# Editing an antibody Fv against a bacterial GST N-terminal domain-containing protein

Target, a bacterial GST N-terminal domain-containing protein (possibly one domain of it): MECLGPAEEPAKDHLALYYFDGCPFCVRVMRAIDTLRLNVELRNIYENREYLNELREVRGRTTVPVLRITSADGEDRWMPESADIVRYLQATYGQAAA

Starting Fv: VH: QVQLQESGPGLVKPSETLSLTCTVSGFTSTRPVDHWVRQAPGKGLEWLGVIDYDGFTIYNTPFTSRLTISVDTSKNQFSLKLSSVTAADTAVYYCARMDVDTIAHWGQGTLVTVSS VL: EIVLTQSPDFQSVTPKEKVTITCRASQSVSISLHWYQQKPDQSPKLLIKHVSQSISGIPSRFSGSGSGTDFTLTINSLEAEDAATYYCQQSYGGRSTFGQGTKLEIK

Here is the predicted structure of the unmutated complex.
Amino acid sequence: MECLGPAEEPAKDHLALYYFDGCPFCVRVMRAIDTLRLNVELRNIYENREYLNELREVRGRTTVPVLRITSADGEDRWMPESADIVRYLQATYGQAAA
Amino acid sequence: QVQLQESGPGLVKPSETLSLTCTVSGFTSTRPVDHWVRQAPGKGLEWLGVIDYDGFTIYNTPFTSRLTISVDTSKNQFSLKLSSVTAADTAVYYCARMDVDTIAHWGQGTLVTVSS
Amino acid sequence: EIVLTQSPDFQSVTPKEKVTITCRASQSVSISLHWYQQKPDQSPKLLIKHVSQSISGIPSRFSGSGSGTDFTLTINSLEAEDAATYYCQQSYGGRSTFGQGTKLEIK
Repeated sequence: MECLGPAEEPAKDHLALYYFDGCPFCVRVMRAIDTLRLNVELRNIYENREYLNELREVRGRTTVPVLRITSADGEDRWMPESADIVRYLQATYGQAAA
Repeated sequence: QVQLQESGPGLVKPSETLSLTCTVSGFTSTRPVDHWVRQAPGKGLEWLGVIDYDGFTIYNTPFTSRLTISVDTSKNQFSLKLSSVTAADTAVYYCARMDVDTIAHWGQGTLVTVSS
Repeated sequence: EIVLTQSPDFQSVTPKEKVTITCRASQSVSISLHWYQQKPDQSPKLLIKHVSQSISGIPSRFSGSGSGTDFTLTINSLEAEDAATYYCQQSYGGRSTFGQGTKLEIK
């Protein structure tokens, strides 16, 4: 069902994860996303060359994972490093259960 | 440039724990991703698991209850422990390092024999 | 578990011939399929990554193709030094597996 955006959080950030299959760092982030039940757009850099090109243009390198955080007012933040990404997601979207 | 060397006992008794260390030299990255792979005599390659620089691990499913992979970044080492071994665990054990996105650097391998 | 089945298990080949080795996955691995060469008493050596990407220092006679579940390693004009066992490896989803191997011998 792709006709609706992140309707439940209209003032919240849009999250996109740049990754490739077989990347252990990426698996770490994906497990955190699943645990937190977050809606994150998955952008596989080897299946769509435009994602690879975006990383190269913006960051000067194609290392993954990278979390792209787009605020409601259109500002982009590009967060590398799986440990930093997991900490950010847990701090921002985590609840009392943990 | 990167060199990996396995070390540890070549003979382990059944039911004991197989323990190996991989020492890495010739650094090219601050964020290494390291693998263990084994090969029984006359057989194919079997992937055991992977560890990142931060200690996060993924294990091959049959080994999840017996396998521990750990890293010691201060010594440029990572290690393997496989508990409750049997003759079926006799193999050449390789440590290996990922280059960007694929396993590319391999140690020489070390034969571990489980003697009953 | 994703099972990789190689064909053939064994092939005796003549130098200068074109050699084709296939690898079939039990489910799609997209483009996360790699090829290794292993000579007797040696460690594996990466030949091709992500189906068809070349590796520095590997002769251009090695090439790869395919996608999804069906993959091929091609050796264009076989050399005597290519006698070895060849493995495909998938890295889809973080847990890896290897094919059973294909042994090439020189006639």

The site comprised target P24, F25, V27, R28, R31 and S82 in helices, and F20, D21, G22, Y46, E47, T63, V64 and P65 in loops. It thus mixed nonpolar surface with both basic and acidic side chains.

Binder residues are marked heavy or light, and numbering is sequential along each chain. All structures and binding effects here were computed, not measured.

## Heavy F56Q and light I31M

Heavy F56Q with light I31M made predicted binding weaker than that of the starting design, the initial running best. Heavy F56 in CDR-H2 had rested against target V27, R28 and R31, and light I31 in CDR-L1 against target Y46. The mutant could not be placed reliably. Trading a ring for a polar amide may have cost packing, but neither edit was tested alone.

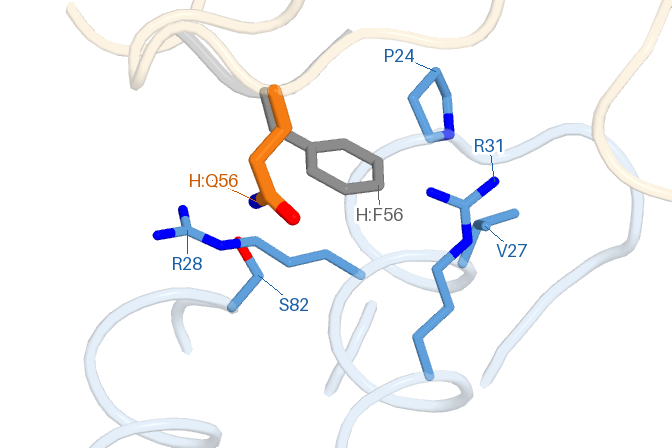
Heavy F56Q overlaid on the earlier pose near target V27, R28 and R31, with the old side chain gray, the new one orange and target residues blue. The close-ups each come from a single predicted structure, whose polar contacts are dashed; only those that persist from model to model count as bonds in the text.

## Heavy Y53W

With heavy Y53W, the modelled interaction was essentially unchanged, and the edit was not kept. Tyrosine and tryptophan at this CDR-H2 position both lay against target F25, so the larger ring apparently added nothing useful.

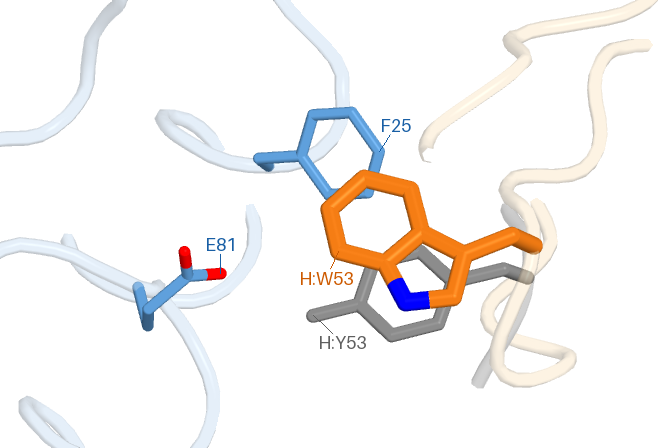
Heavy Y53W beside target F25 and E81.

## Light S30E and I31L

Light S30E and I31L together weakened predicted binding. In CDR-L1, the serine had hydrogen-bonded to target E47 while the isoleucine touched target Y46. The new geometry was uncertain, though a glutamate could plausibly have replaced that hydrogen bond with repulsion between two acids.

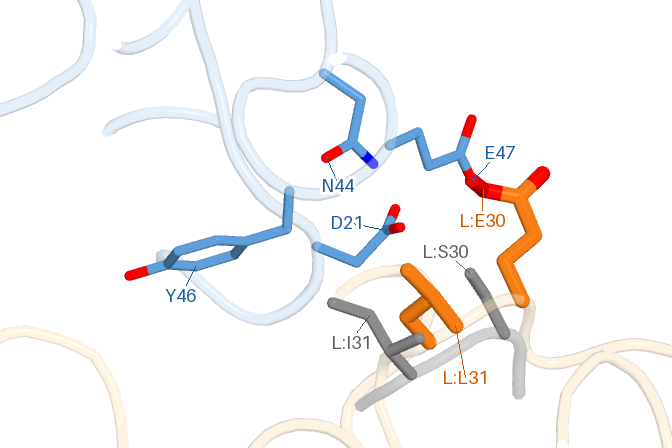
Light S30E and I31L near target Y46 and E47.

## Heavy D54N and F56N

The mutant carrying heavy D54N and F56N had weaker predicted binding. Heavy D54 in CDR-H2 had formed a salt bridge with target R28, which heavy F56 also touched. No dependable pose emerged, but asparagine offers neither the charge nor the broad ring behind those contacts.

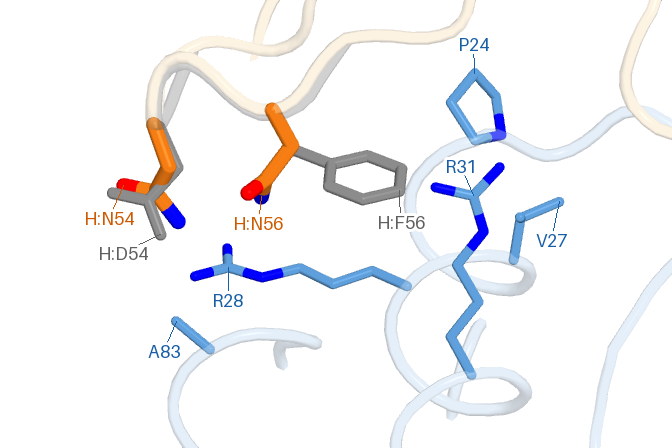
Heavy D54N and F56N overlaid on the earlier pose near target V27, R28 and R31.

## Heavy D52E and D101K

After heavy D52E and D101K, the modelled interaction got weaker. Heavy D52 in CDR-H2 had touched target F25, while heavy D101 in CDR-H3 had packed against target F20 and Y46, hydrogen-bonding to the latter. Lengthening one side chain or reversing the other's charge could have spoiled the fit; the model was too uncertain to tell.

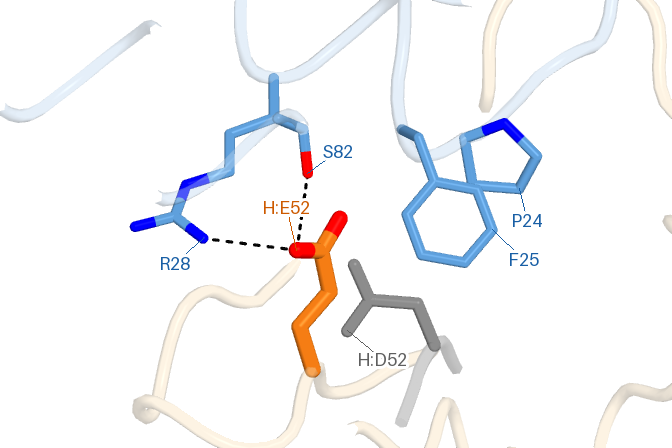
Heavy D52E among target P24, F25, R28 and S82.

## Heavy F56K

Heavy F56K alone made predicted binding weaker. The new contacts were unresolved, but the edit removed the ring that had covered target V27, R28 and R31. A positive charge would probably also have been unwelcome beside two arginines.

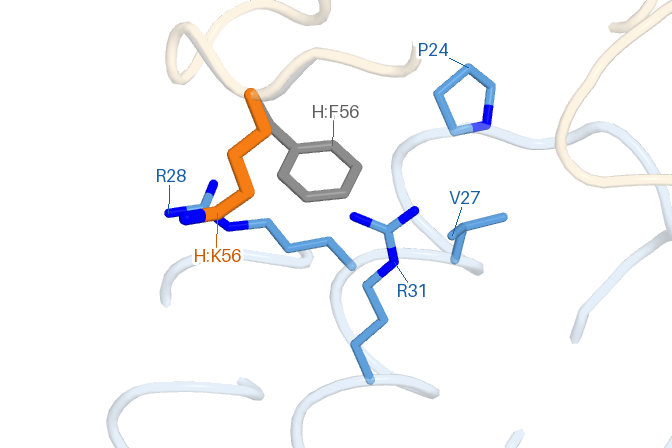
Heavy F56K overlaid on the earlier pose near target P24, V27, R28 and R31.

## Heavy V33F and Y53V

Pairing heavy V33F with heavy Y53V weakened the modelled interaction. Heavy V33 in CDR-H1 had sat against target P24 and F25, sharing the latter with heavy Y53. Phenylalanine may have been too bulky for the valine's place, although with two edits and no trustworthy pose this remained a guess.

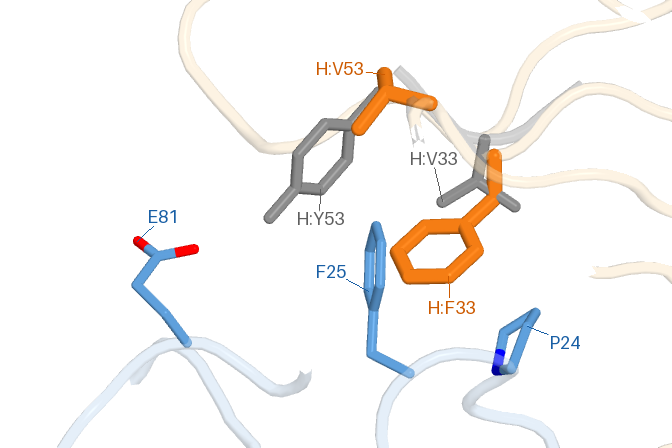
Heavy V33F and Y53V overlaid on the earlier pose near target P24, F25 and E81.

## Heavy V50Y and F56S

For heavy V50Y plus F56S, predicted binding was weaker. Heavy V50 in CDR-H2 had touched target P24, next to the patch under heavy F56. The mutant's placement was doubtful. Tyrosine may have crowded the proline, and losing the phenylalanine ring, as in earlier mutants, was another likely cost.

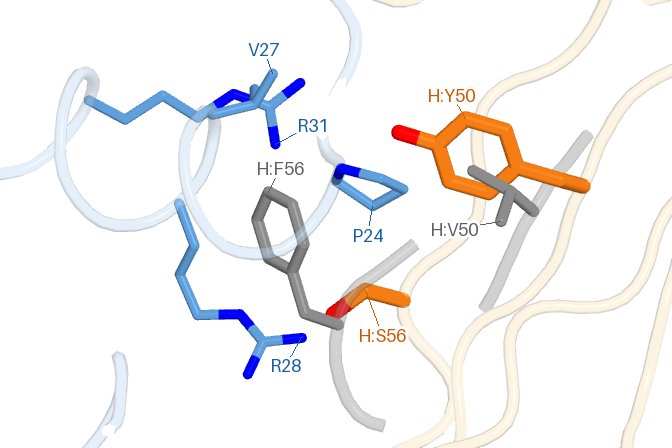
Heavy V50Y and F56S with target P24, V27, R28 and R31.

## Light S32Y and G93Y

Light S32Y and G93Y gave a weaker modelled interaction, leaving the starting design as the running best. Light S32 in CDR-L1 had only grazed target D21, as light G93 in CDR-L3 had grazed target D21, G22 and V27. No convincing complex resulted, perhaps because there was too little room for two rings. Sparse contact need not mean an empty pocket.

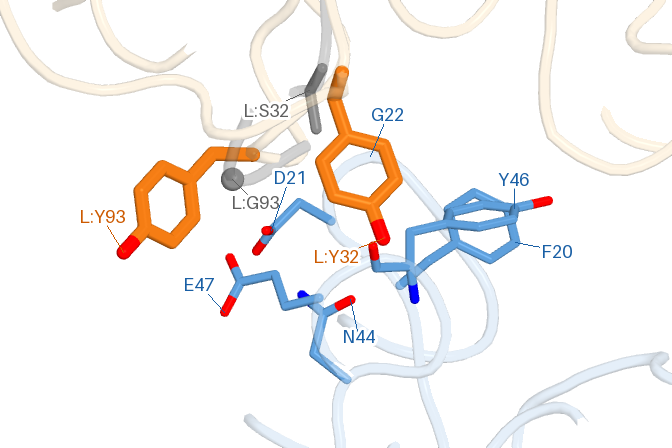
Light S32Y and G93Y overlaid on the earlier pose near target F20, D21, G22 and Y46.

## Heavy Y53S

Heavy Y53S made predicted binding much stronger, and this mutant became the running best. Where tyrosine had packed against target F25, serine hardly reached it, while neighbouring heavy D52 gained a contact with target P24. Removing bulk may have let CDR-H2 settle more favorably. That would fit tryptophan's lack of benefit, while any gain from valine could have been masked by heavy V33F.

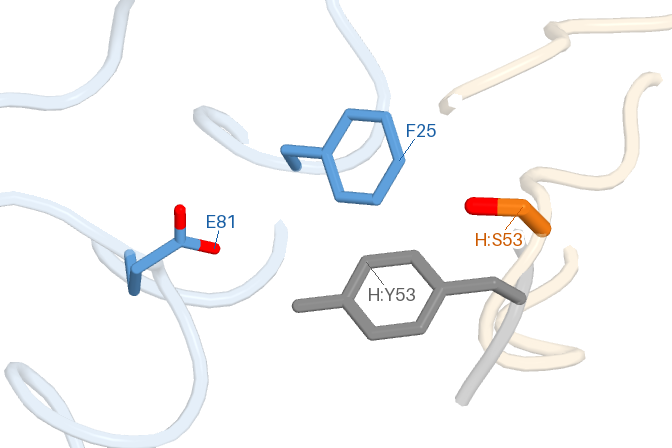
Heavy Y53S beside target F25 and E81.

## Heavy D54A

Adding heavy D54A to the new running best weakened predicted binding. The aspartate's salt bridge with target R28 gave way to a glancing contact from alanine. As a single edit, this supported the value of the charge pair more directly than heavy D54N had.

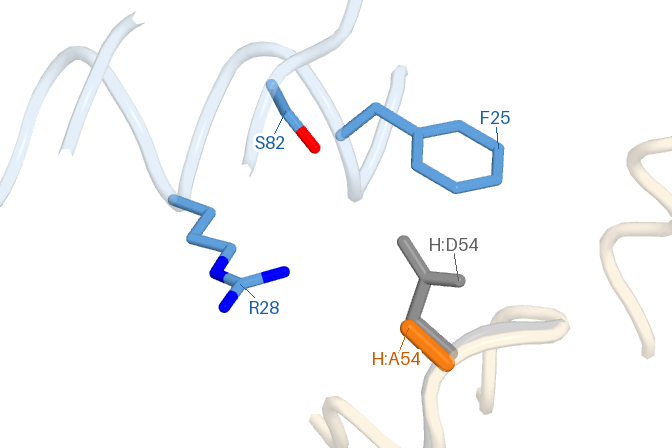
Heavy D54A near target F25, R28 and S82.

## Light Y92F

With light Y92F, the modelled interaction got weaker. Both rings at this CDR-L3 position lay against target D21, so the contacts did not explain the loss. A polar tip may have suited this acidic neighbourhood better than a bare ring.

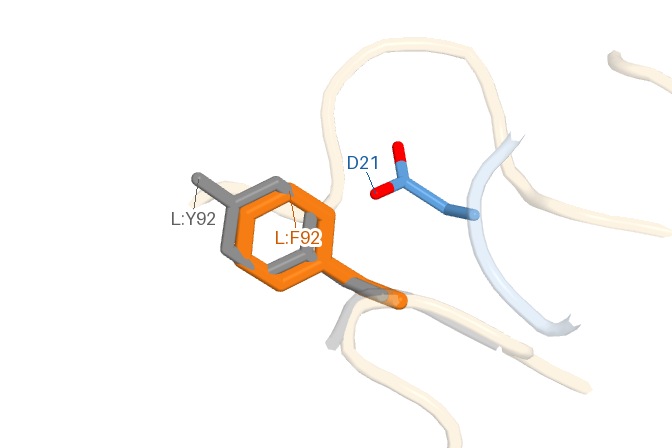
Light Y92F beside target D21.

## Heavy D52A and light I31V

Heavy D52A with light I31V strengthened predicted binding, and both joined heavy Y53S in the running best. Alanine kept the aspartate's contacts with target P24 and F25, and valine kept the isoleucine's with target Y46. Burying a carboxylate against nonpolar residues is costly, so alanine may have relieved a penalty, but the two contributions were not separated.

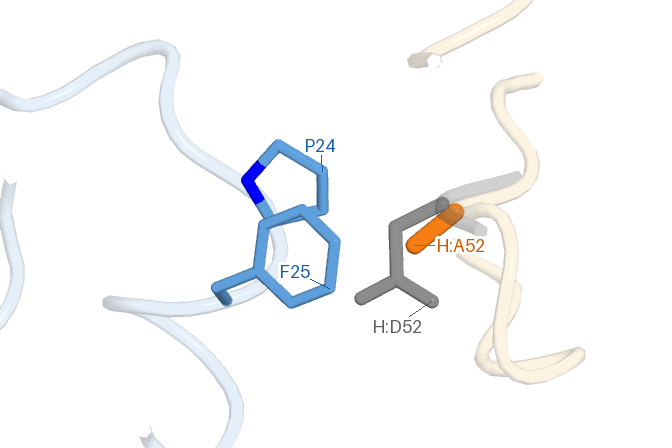
Heavy D52A against target P24 and F25.

## Heavy M98A and light Y92K

Combining heavy M98A and light Y92K left predicted binding weaker than in the running best. Lysine turned the tyrosine's packing against target D21 into a salt bridge, and light S32 also gained contact there. In CDR-H3, methionine had brushed target F20 and G22, whereas alanine made no lasting contact. The methionine may have supported the loop's shape; either way, a new salt bridge did not guarantee a gain.

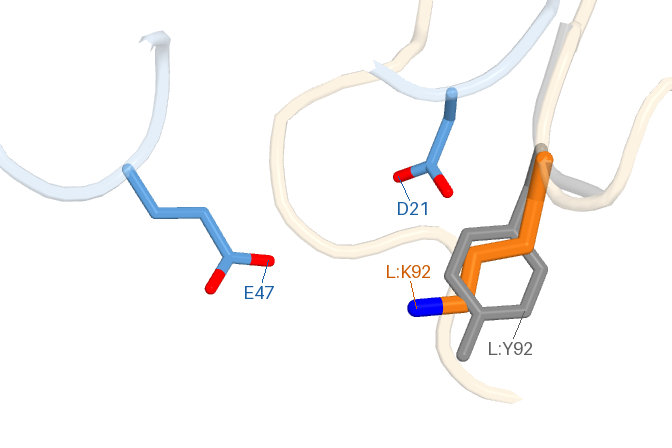
Light Y92K near target D21 and E47.

## Light S91D and Y92K

With light S91D and Y92K, the modelled interaction got stronger, and both edits entered the running best. Light S91 in CDR-L3 had shared a backbone hydrogen bond with target G22; aspartate packed against that glycine instead. Lysine, like tyrosine, lay against target D21, this time without a salt bridge, and light S32 again gained contact there. The contrast with the previous mutant could have reflected adding light D91, keeping heavy M98, or both.

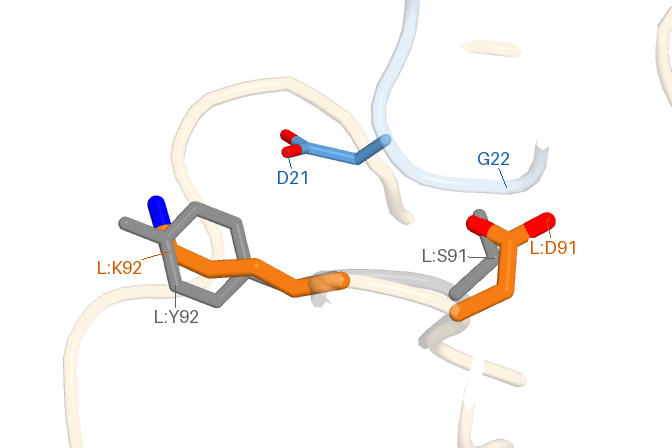
Light S91D and Y92K beside target D21 and G22.

## The overall best

Final Fv: VH: QVQLQESGPGLVKPSETLSLTCTVSGFTSTRPVDHWVRQAPGKGLEWLGVIASDGFTIYNTPFTSRLTISVDTSKNQFSLKLSSVTAADTAVYYCARMDVDTIAHWGQGTLVTVSS VL: EIVLTQSPDFQSVTPKEKVTITCRASQSVSVSLHWYQQKPDQSPKLLIKHVSQSISGIPSRFSGSGSGTDFTLTINSLEAEDAATYYCQQDKGGRSTFGQGTKLEIK

This design carried heavy D52A and Y53S with light I31V, S91D and Y92K. Its predicted binding was much stronger than the starting design's, and its interface was modelled with confidence.

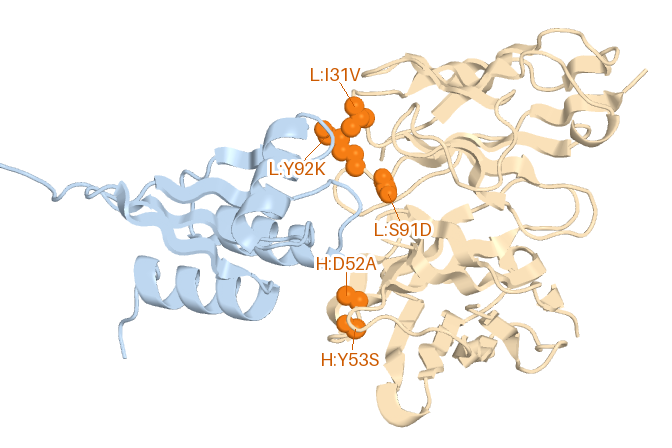
The whole final complex, with the target pale blue, the binder pale orange and side chains that differ from the start as orange spheres.

## What this target wants from a binder

On the helical side, the predictions favored compact nonpolar residues, heavy V33 and A52, against target P24 and F25. They also favored aromatic heavy F56 across target P24, V27, R28 and R31, and acidic heavy D54 opposite target R28. The clearest single preference was for a small serine over a large ring at heavy 53.

On the loop side, the favored design surrounded target Y46 with hydrogen-bonding heavy D101, nonpolar light V31 and the ring of light H50. Small, polar light S30 and S32 hydrogen-bonded to target E47 and D21, respectively, while charged light D91 and K92 met target G22 and D21. Those last two were supported only as a pair, as were heavy A52 and light V31.

The predictions argued against lysine at heavy 56, alanine at heavy 54 and phenylalanine at light 92. More tentatively, since the edits came in pairs, they disfavored other polar residues at heavy 56, large rings at heavy 33 and 50 or light 32 and 93, an acid at light 30, lysine at heavy 101, and trimming heavy M98.